# Tuning a minibinder against an sce7726 family protein

The target was an sce7726 family protein from Xanthomonadaceae.

Target sequence: MNKLADKRIRSALKSHLARSTPVAILDEVRVHNGNAIADVVTVDEAVAHCYEIKGEGDEIRRIVRQGSFYDLAFIKTTLVTTLNHLPTATSIAPLHWGILVAMEGKSDVVFRRVRAARRSPYFNKEVALLTLWRSELISLCSGSDDQLKRLSREKLAAKIAVERPVKEITYHIGDLLVKRQTNRRWSLTM

Starting binder sequence: MALSKEELGFLLKAYIHQVQMAKKDGDEDAKKDAKAFKAIFQEFLGDHLGDDDDDDDDDDRRR

Computed backbone of the complex, before any changes:
């Protein structure tokens, strides 16, 4: 193995995270109407945790812009990067972000946790709800289907955010993200 | 398992940054992070320098 590229780290990261048996592990979760894409998201106990991967050849400073979207959308964010980026990562990553470093092991990529993730102080109900598909947002609303289908995703998210506290919203988002993984498994077994 | 001298250098620089941030913020989570990072750095420094550089109170080298 010549290089710790994003795809190689992603594969190893998912195996690493599976050891703690999260309720779901998802790839490429769209945030802010697709303006950002979280590389890996785990769901555990109603906590959606975003893992952003910066491989050996990536531009580490891009996390500054990407991070503002993740901090609004997810309870926790962890940067997963490599040793060459680690000094910059510890300097520029928000303090509430976790940091995992990927390293070459004998047979596979191994990880060490440099910093534990803390809850984002910027979590926003509406932005978090916009990680959901339109049909998922409608499933959280009360009202007639005809009226709800006329609302934009942004208006659906705003309606839910006004009506429900953060704890309920994080639970419902987590539950719906888990259902995405379950439906995918059934498709693969057809 | 064994890190190159260049890789240890990256790890040392990152450790220094973490310690500086822990001193500046003074919060308990930052202190825990710095302590955990110290253990990682000492693990790989020991592999690089050989047999007897792990003389500390928080001995995680057997795990």
């Amino acid at each position: 193995m010549n290089k710790l590229a994003d795809k190689r780290i992603r594969s190893a990261l998912k195996s690493h995270l599976a050891r703690s048996t999260p309720v779901a592990i998802l790839d490429e979760v769209r945030v802010h109407n697709g303006n950002a894409i979280a590389d890996v998201v785990t769901v555990d106990e109603a906590v959606a945790h975003c893992y952003e991967i910066k491989g050996e050849g990536d531009e580490i400073r891009r996390i500054v812009r990407q991070g503002s979207f993740y901090d609004l959308a997810f309870i926790k964010t962890t940067l997963v990067t490599t040793l060459n980026h680690l000094p910059t990562a510890t300097s520029i990553a928000p303090l509430h972000w976790g940091i995992l470093v990927a390293m070459e092991g004998k047979s596979d990529v191994v990880f060490r946790r440099v910093r534990a993730a803390r809850r984002s102080p910027y979590f926003n109900k509406e932005v978090a709800l916009l990680t959901l598909w339109r049909s998922e947002l409608i499933s959280l609303c009360s009202g007639s289907d005809d009226q709800l289908k006329r609302l934009s995703r942004e208006k659906l998210a705003a309606k839910i955010a006004v009506e429900r506290p953060v704890k309920e919203i994080t639970y419902h988002i987590g539950d719906l993200l888990v259902k995405r993984q379950t439906n995918r498994r059934w498709s693969l077994t057809m | 398992m064994a890190l190159s001298k260049e890789e240890l250098g990256f790890l040392l620089k990152a450790y220094i940054h973490q310690v500086q941030m822990a001193k500046k913020d003074g919060d308990e989570d930052a202190k825990k992070d710095a302590k955990a990072f110290k253990a990682i750095f000492q693990e790989f420094l020991g592999d690089h320098l050989g047999d007897d550089d792990d003389d500390d109170d928080d001995d995680d080298r057997r795990r």

All structures and all gains or losses in binding described here were computed, and none was checked by experiment.

## Step 1: F10I+A30W

The binder's Phe10, in helix 1, lay against target Leu83, Asn84 and Pro87, while Ala30, in helix 2, grazed target Arg118. With both swapped, predicted affinity was far lower, and no reliable binding pose emerged. Losing the aromatic ring, adding bulk near Arg118, or both may have been responsible.

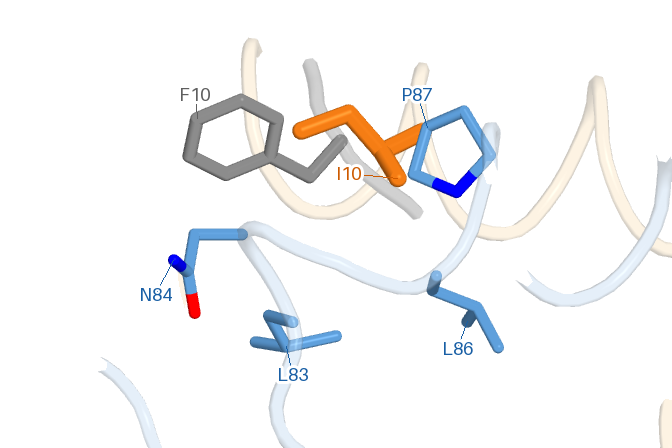
F10I beside target Leu83, Asn84, Leu86 and Pro87, with the old side chain gray, the new one orange and target residues blue. Dashes in these pictures mark polar contacts in a single prediction; some don't hold up in repeat predictions, and the text doesn't count them.

## Step 2: E7V+F10N+A30Y+E43D

Alongside Phe10 and Ala30, this step replaced Glu7, which rested on target Leu83, and Glu43, which formed a salt bridge with target Arg112. The variant ranked far below the starting design and could not be placed with confidence. It again combined a lost ring at position 10 with bulk at 30, suggesting a shared cause without isolating it.

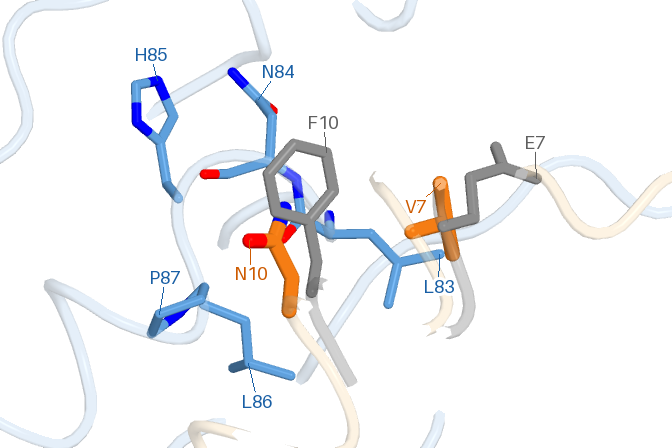
F10N and E7V overlaid on the earlier pose, near target Leu83, Asn84 and Pro87.

## Step 3: M1W+E7L+L11M+I40F

In the binder, Met1 brushed target Glu104 and Gly105, Glu7 and Leu11 met target Leu83, and Ile40 sat against target Arg112 and Val114. The modelled interaction got much weaker. No dependable pose was available to explain why, but a more hydrophobic set of side chains was evidently not enough.

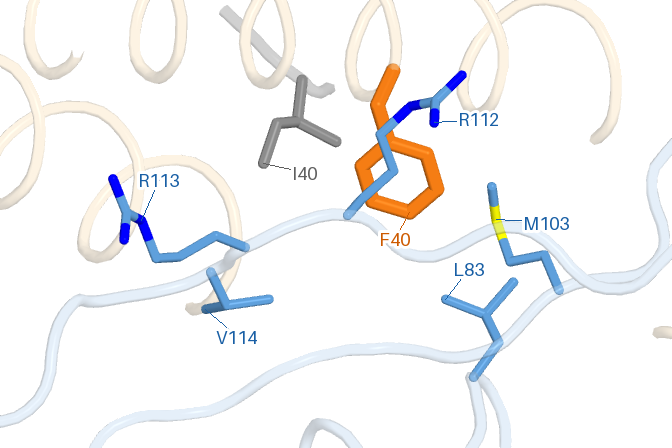
I40F with target Met103, Arg112, Arg113 and Val114.

## Step 4: I40W+F44P

Both swaps fell in helix 2, where Ile40 contacted target Arg112 and Val114, and Phe44 leaned on target Met103. The result was inferior by the score, so the starting design stayed in place. The new pose was uncertain. Proline lacks the backbone hydrogen that helps hold a helix together, and tryptophan may have crowded the interface.

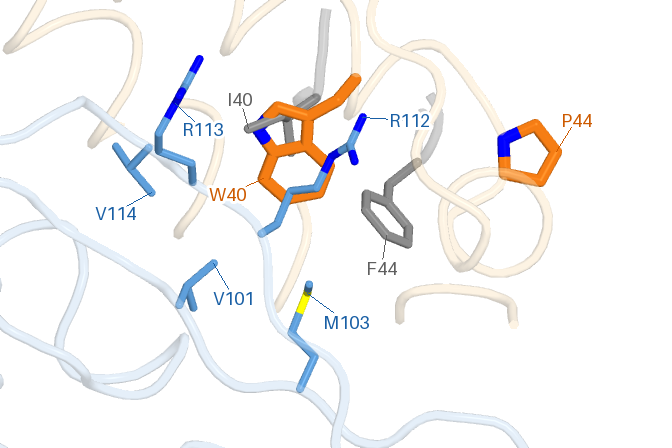
I40W and F44P near target Val101, Met103, Arg112 and Val114.

## Step 5: H17N+A30D

The binder's His17, in helix 1, touched target Pro87 and hydrogen-bonded to its backbone and to target Thr90. Ala30 hardly reached target Arg118. Predicted affinity was far higher after these swaps, making this the best design so far.

Asn17 kept both hydrogen bonds and settled against Thr90. Asp30 formed a salt bridge with Arg118 and contacted target Leu95. Elsewhere in the binder, Phe37 reached Thr90, Leu11 eased away from target Leu83, and Asp29 lost its own bridge to Arg118. A better-placed negative charge plausibly helped, although the more compact Asn17 may also have contributed.

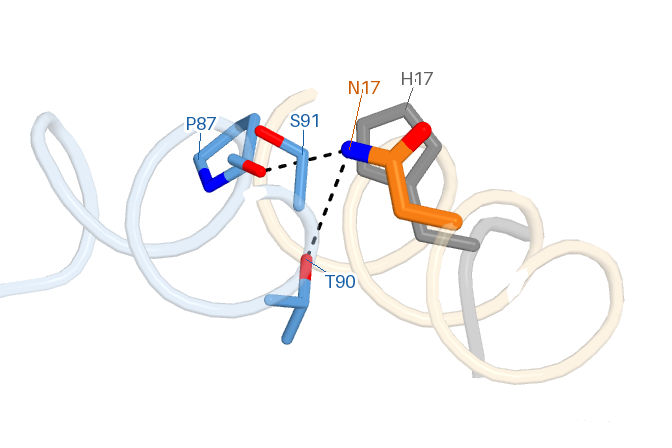
H17N with target Pro87, Thr90 and Ser91.

## Step 6: E7S+K13R+Q18E+E43D

In helix 1, Glu7 touched target Leu83, Lys13 lay on target Pro87, and Gln18 now hydrogen-bonded to target Arg115. In helix 2, Glu43 paired with target Arg112. This combination ranked far lower than the best design so far and gave no trustworthy pose. Aspartate keeps glutamate's charge but may have been too short at position 43, one of several possible causes.

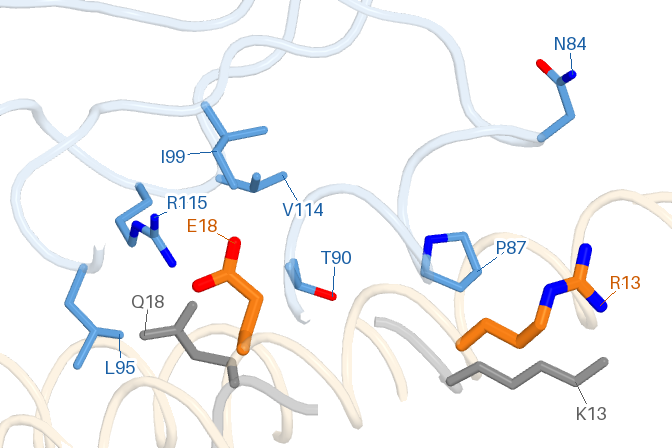
Q18E and K13R overlaid on the earlier pose, near target Pro87, Thr90, Val114 and Arg115.

## Step 7: F10Y+Q18L+F37T+I40M

Before these swaps, Phe10 covered target Leu83, Asn84 and Pro87, and Gln18 bonded to target Arg115. In helix 2, Phe37 spanned target Leu86, Thr90 and Val114, and Ile40 met target Arg112 and Val114. The modelled interaction got stronger, and all four swaps were carried forward.

Tyr10 preserved the old ring's contacts, whereas Leu18 only skimmed the target. Thr37 hydrogen-bonded to the backbone of Val114, and Met40 stayed on Arg112. Binder Asp33 gained a hydrogen bond to the backbone of target Ala116, while binder Ala14, Asp29 and Asp30 lost some packing. The new bonds may have outweighed those losses, but no single swap could be credited.

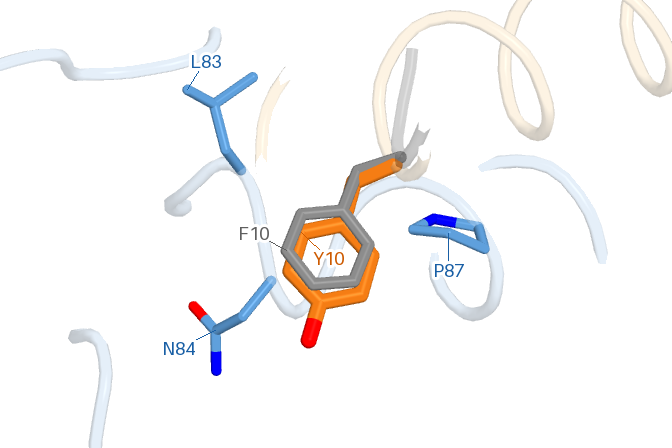
F10Y beside target Leu83, Asn84 and Pro87.

## Step 8: Y10S+D29E

The binder's Tyr10 lay across target Leu83, Asn84 and Pro87, and Asp29, in helix 2, made a backbone hydrogen bond to target Arg118. Swapping them lowered predicted affinity.

Ser10 hydrogen-bonded to the backbone of Leu83 and still touched Pro87, but gave up the other packing. Glu29 scarcely met Arg118, and binder Asp33 lost its salt bridge to that residue. Serine's new bond apparently could not make up for the missing ring and the looser hold on Arg118.

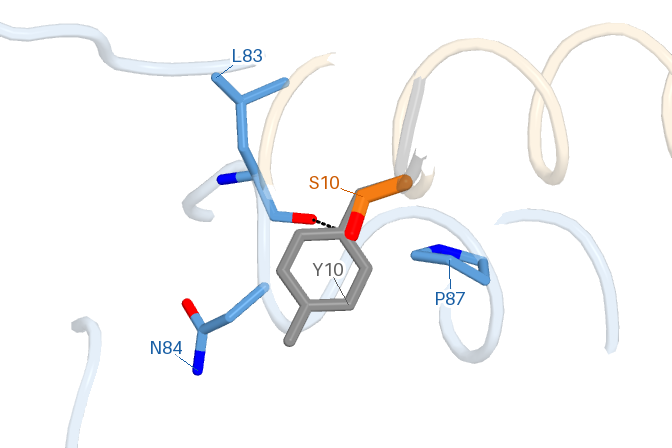
Y10S with target Leu83, Asn84 and Pro87.

## Step 9: L11E+L18M

These helix 1 leucines made only glancing contacts, Leu11 with target Leu83 and Leu86, and Leu18 with target Thr90, Val114 and Arg115. By the score, the variant was far inferior, and its placement was unresolved. A charge beside the target's leucines may have been costly, though the effect of Met18 could not be separated out.

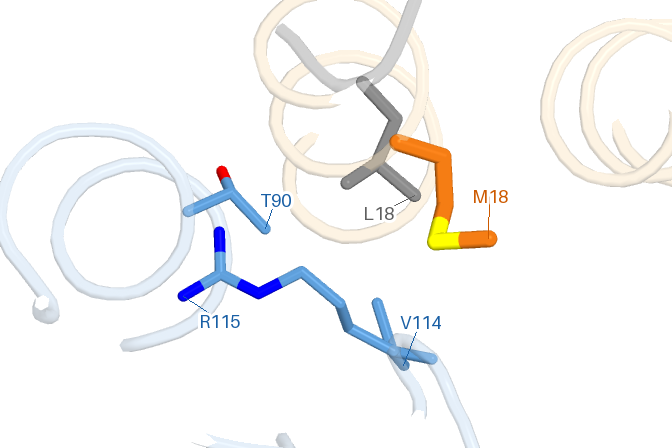
L18M overlaid on the earlier pose, near target Thr90, Val114 and Arg115.

## Step 10: D25T+D33A

Asp25, in helix 1, had no lasting contact with the target. Asp33, in helix 2, rested on target Arg115, hydrogen-bonded to the backbone of Ala116 and formed a salt bridge with Arg118. The variant ranked higher and became the best design so far.

Thr25 just reached target Leu95, and Ala33 kept only the contact with Arg115. Binder Leu11 and Asp29 regained packing against target Leu83 and Arg118, respectively, while Thr37 lost its hydrogen bond. These contacts did not readily explain the gain. Alanine may have steadied the helix or relieved repulsion among the binder's clustered aspartates.

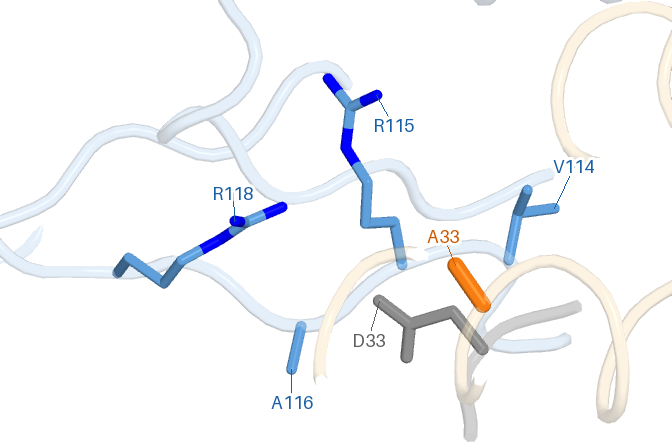
D33A beside target Val114, Arg115, Ala116 and Arg118.

## Step 11: Y10L+A14M

The binder's Tyr10 contacted target Leu83, Asn84 and Pro87, and Ala14, one helical turn along, sat against target Leu86. Predicted affinity fell sharply, with no convincing pose. Leucine may have been a poor substitute for a flat ring, and methionine may have been too large for alanine's space.

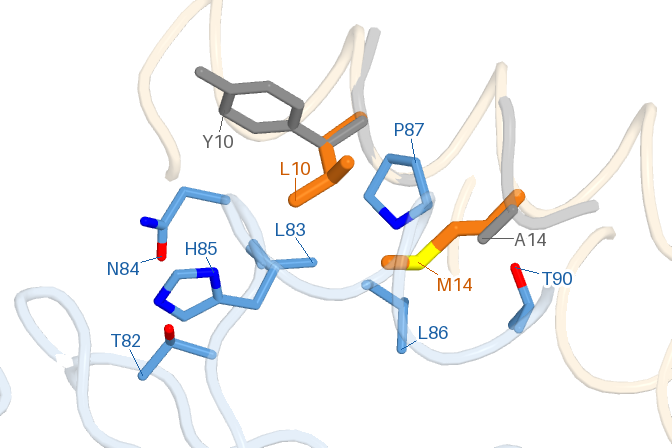
A14M and Y10L overlaid on the earlier pose, near target Leu83, Leu86, Pro87 and Thr90.

## Step 12: A14N+A36E+M40T+E43W

Ala14 touched target Leu86, and Ala36, in helix 2, grazed target Arg113 and Val114. Met40 and Glu43 held target Arg112 through packing and a salt bridge, respectively. The swaps left the modelled interaction far weaker and the pose in doubt. Likely contributors were a larger, polar residue facing Leu86 and the removal of Arg112's acidic partner.

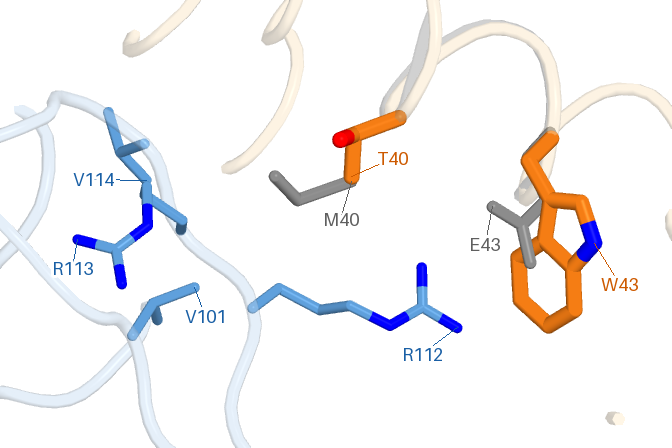
M40T and E43W overlaid on the earlier pose, near target Val101, Arg112 and Val114.

## Step 13: D30L+A33D

The binder's Asp30 formed a salt bridge with target Arg118, and Ala33 lay against target Arg115. This pair of swaps ranked much lower and yielded no reliable complex. Because earlier designs had tolerated Asp33, losing the charge at position 30 seemed the likelier main cause.

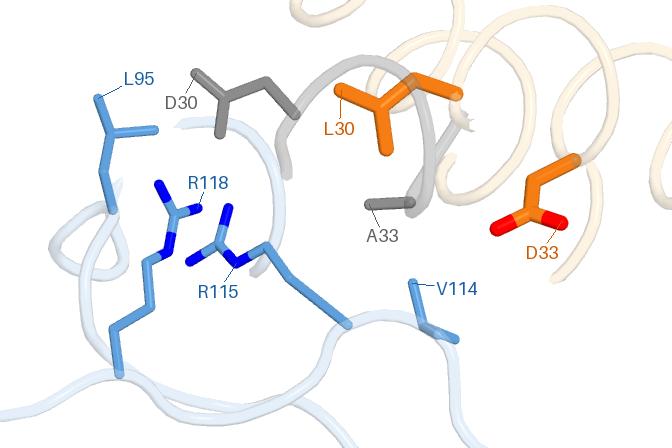
A33D and D30L overlaid on the earlier pose, near target Leu95, Arg115 and Arg118.

## Step 14: L18P+E43D

Leu18 by now rested on target Thr90, and Glu43 still paired with target Arg112. Predicted affinity was much lower, and the new contacts could not be established. Proline probably disturbed helix 1, and the shorter acid may have added to the loss.

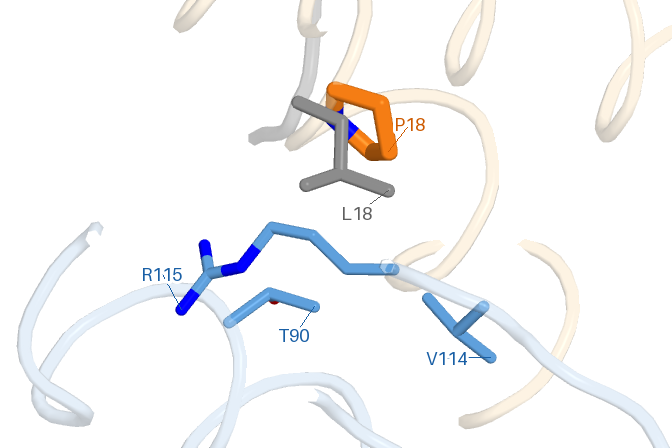
L18P overlaid on the earlier pose, near target Thr90, Val114 and Arg115.

## Step 15: L3F+A14V+L18G+E43Y

Leu3, in the binder's opening loop, touched target Leu83. Binder Ala14, Leu18 and Glu43 engaged target Leu86, Thr90 and Arg112, respectively. The variant ranked far below the best design so far.

The binder adopted a different pose, with Phe3 against target Arg65 and Phe69, and Val14 against target Val127. Gly18 and Tyr43 found no steady partners. Disturbing both helices at once may have made the original fit unfavorable.

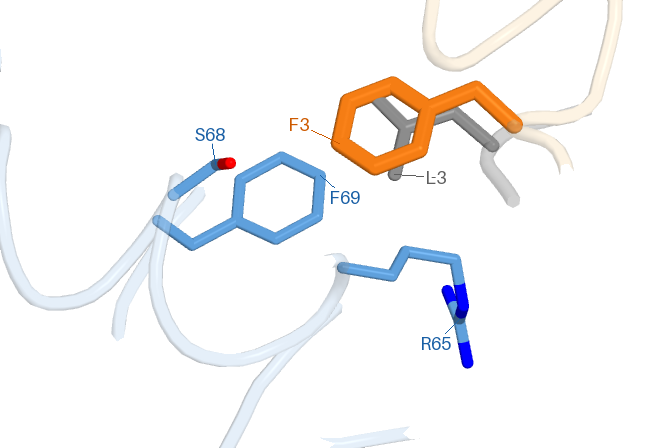
L3F near target Arg65, Ser68 and Phe69, with the old binder overlaid on the new pose.

## The resulting design

The overall best came from step 10 and carried F10Y+H17N+Q18L+D25T+A30D+D33A+F37T+I40M. It ranked far higher than the start, with a confidently predicted interface.

Final binder sequence: MALSKEELGYLLKAYINLVQMAKKTGDEDDKKAAKATKAMFQEFLGDHLGDDDDDDDDDDRRR

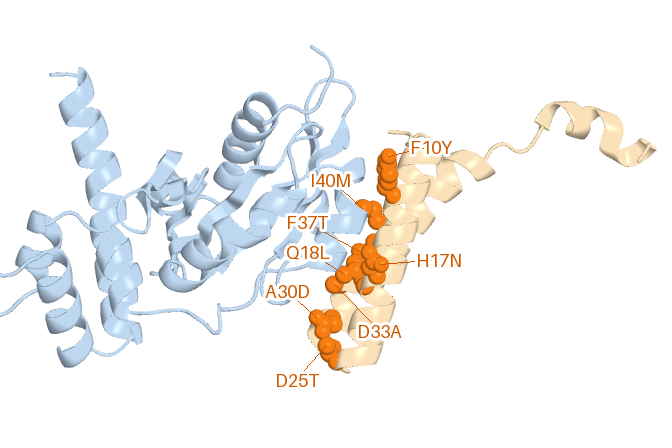
The final complex, with the target pale blue, the binder pale orange and side chains that differ from the start as orange spheres.

## What the predictions favored

Swaps always came in groups, so these preferences are inferences. Against the target helix running from Leu83 to Thr90, the predictions favored an aromatic ring at binder position 10, leucine at 11, a small alanine at 14 and a compact hydrogen-bonding asparagine at 17. Binder Leu3, Leu18, Met21 and Phe44 added packing against target Leu83, Thr90, Leu95 and Met103, respectively.

Around the target's arginines, they favored well-placed acids: binder Asp30, supported by Asp27, for Arg118, and Glu43, beside Met40, for Arg112. More negative charge was not always better, since alanine served well at position 33.

Changes to avoid, judging by the lower-ranked variants, were removing the ring at 10, charging 11, enlarging 14, putting a bulky hydrophobic residue at 30, shortening or neutralizing Glu43, and placing proline in either helix.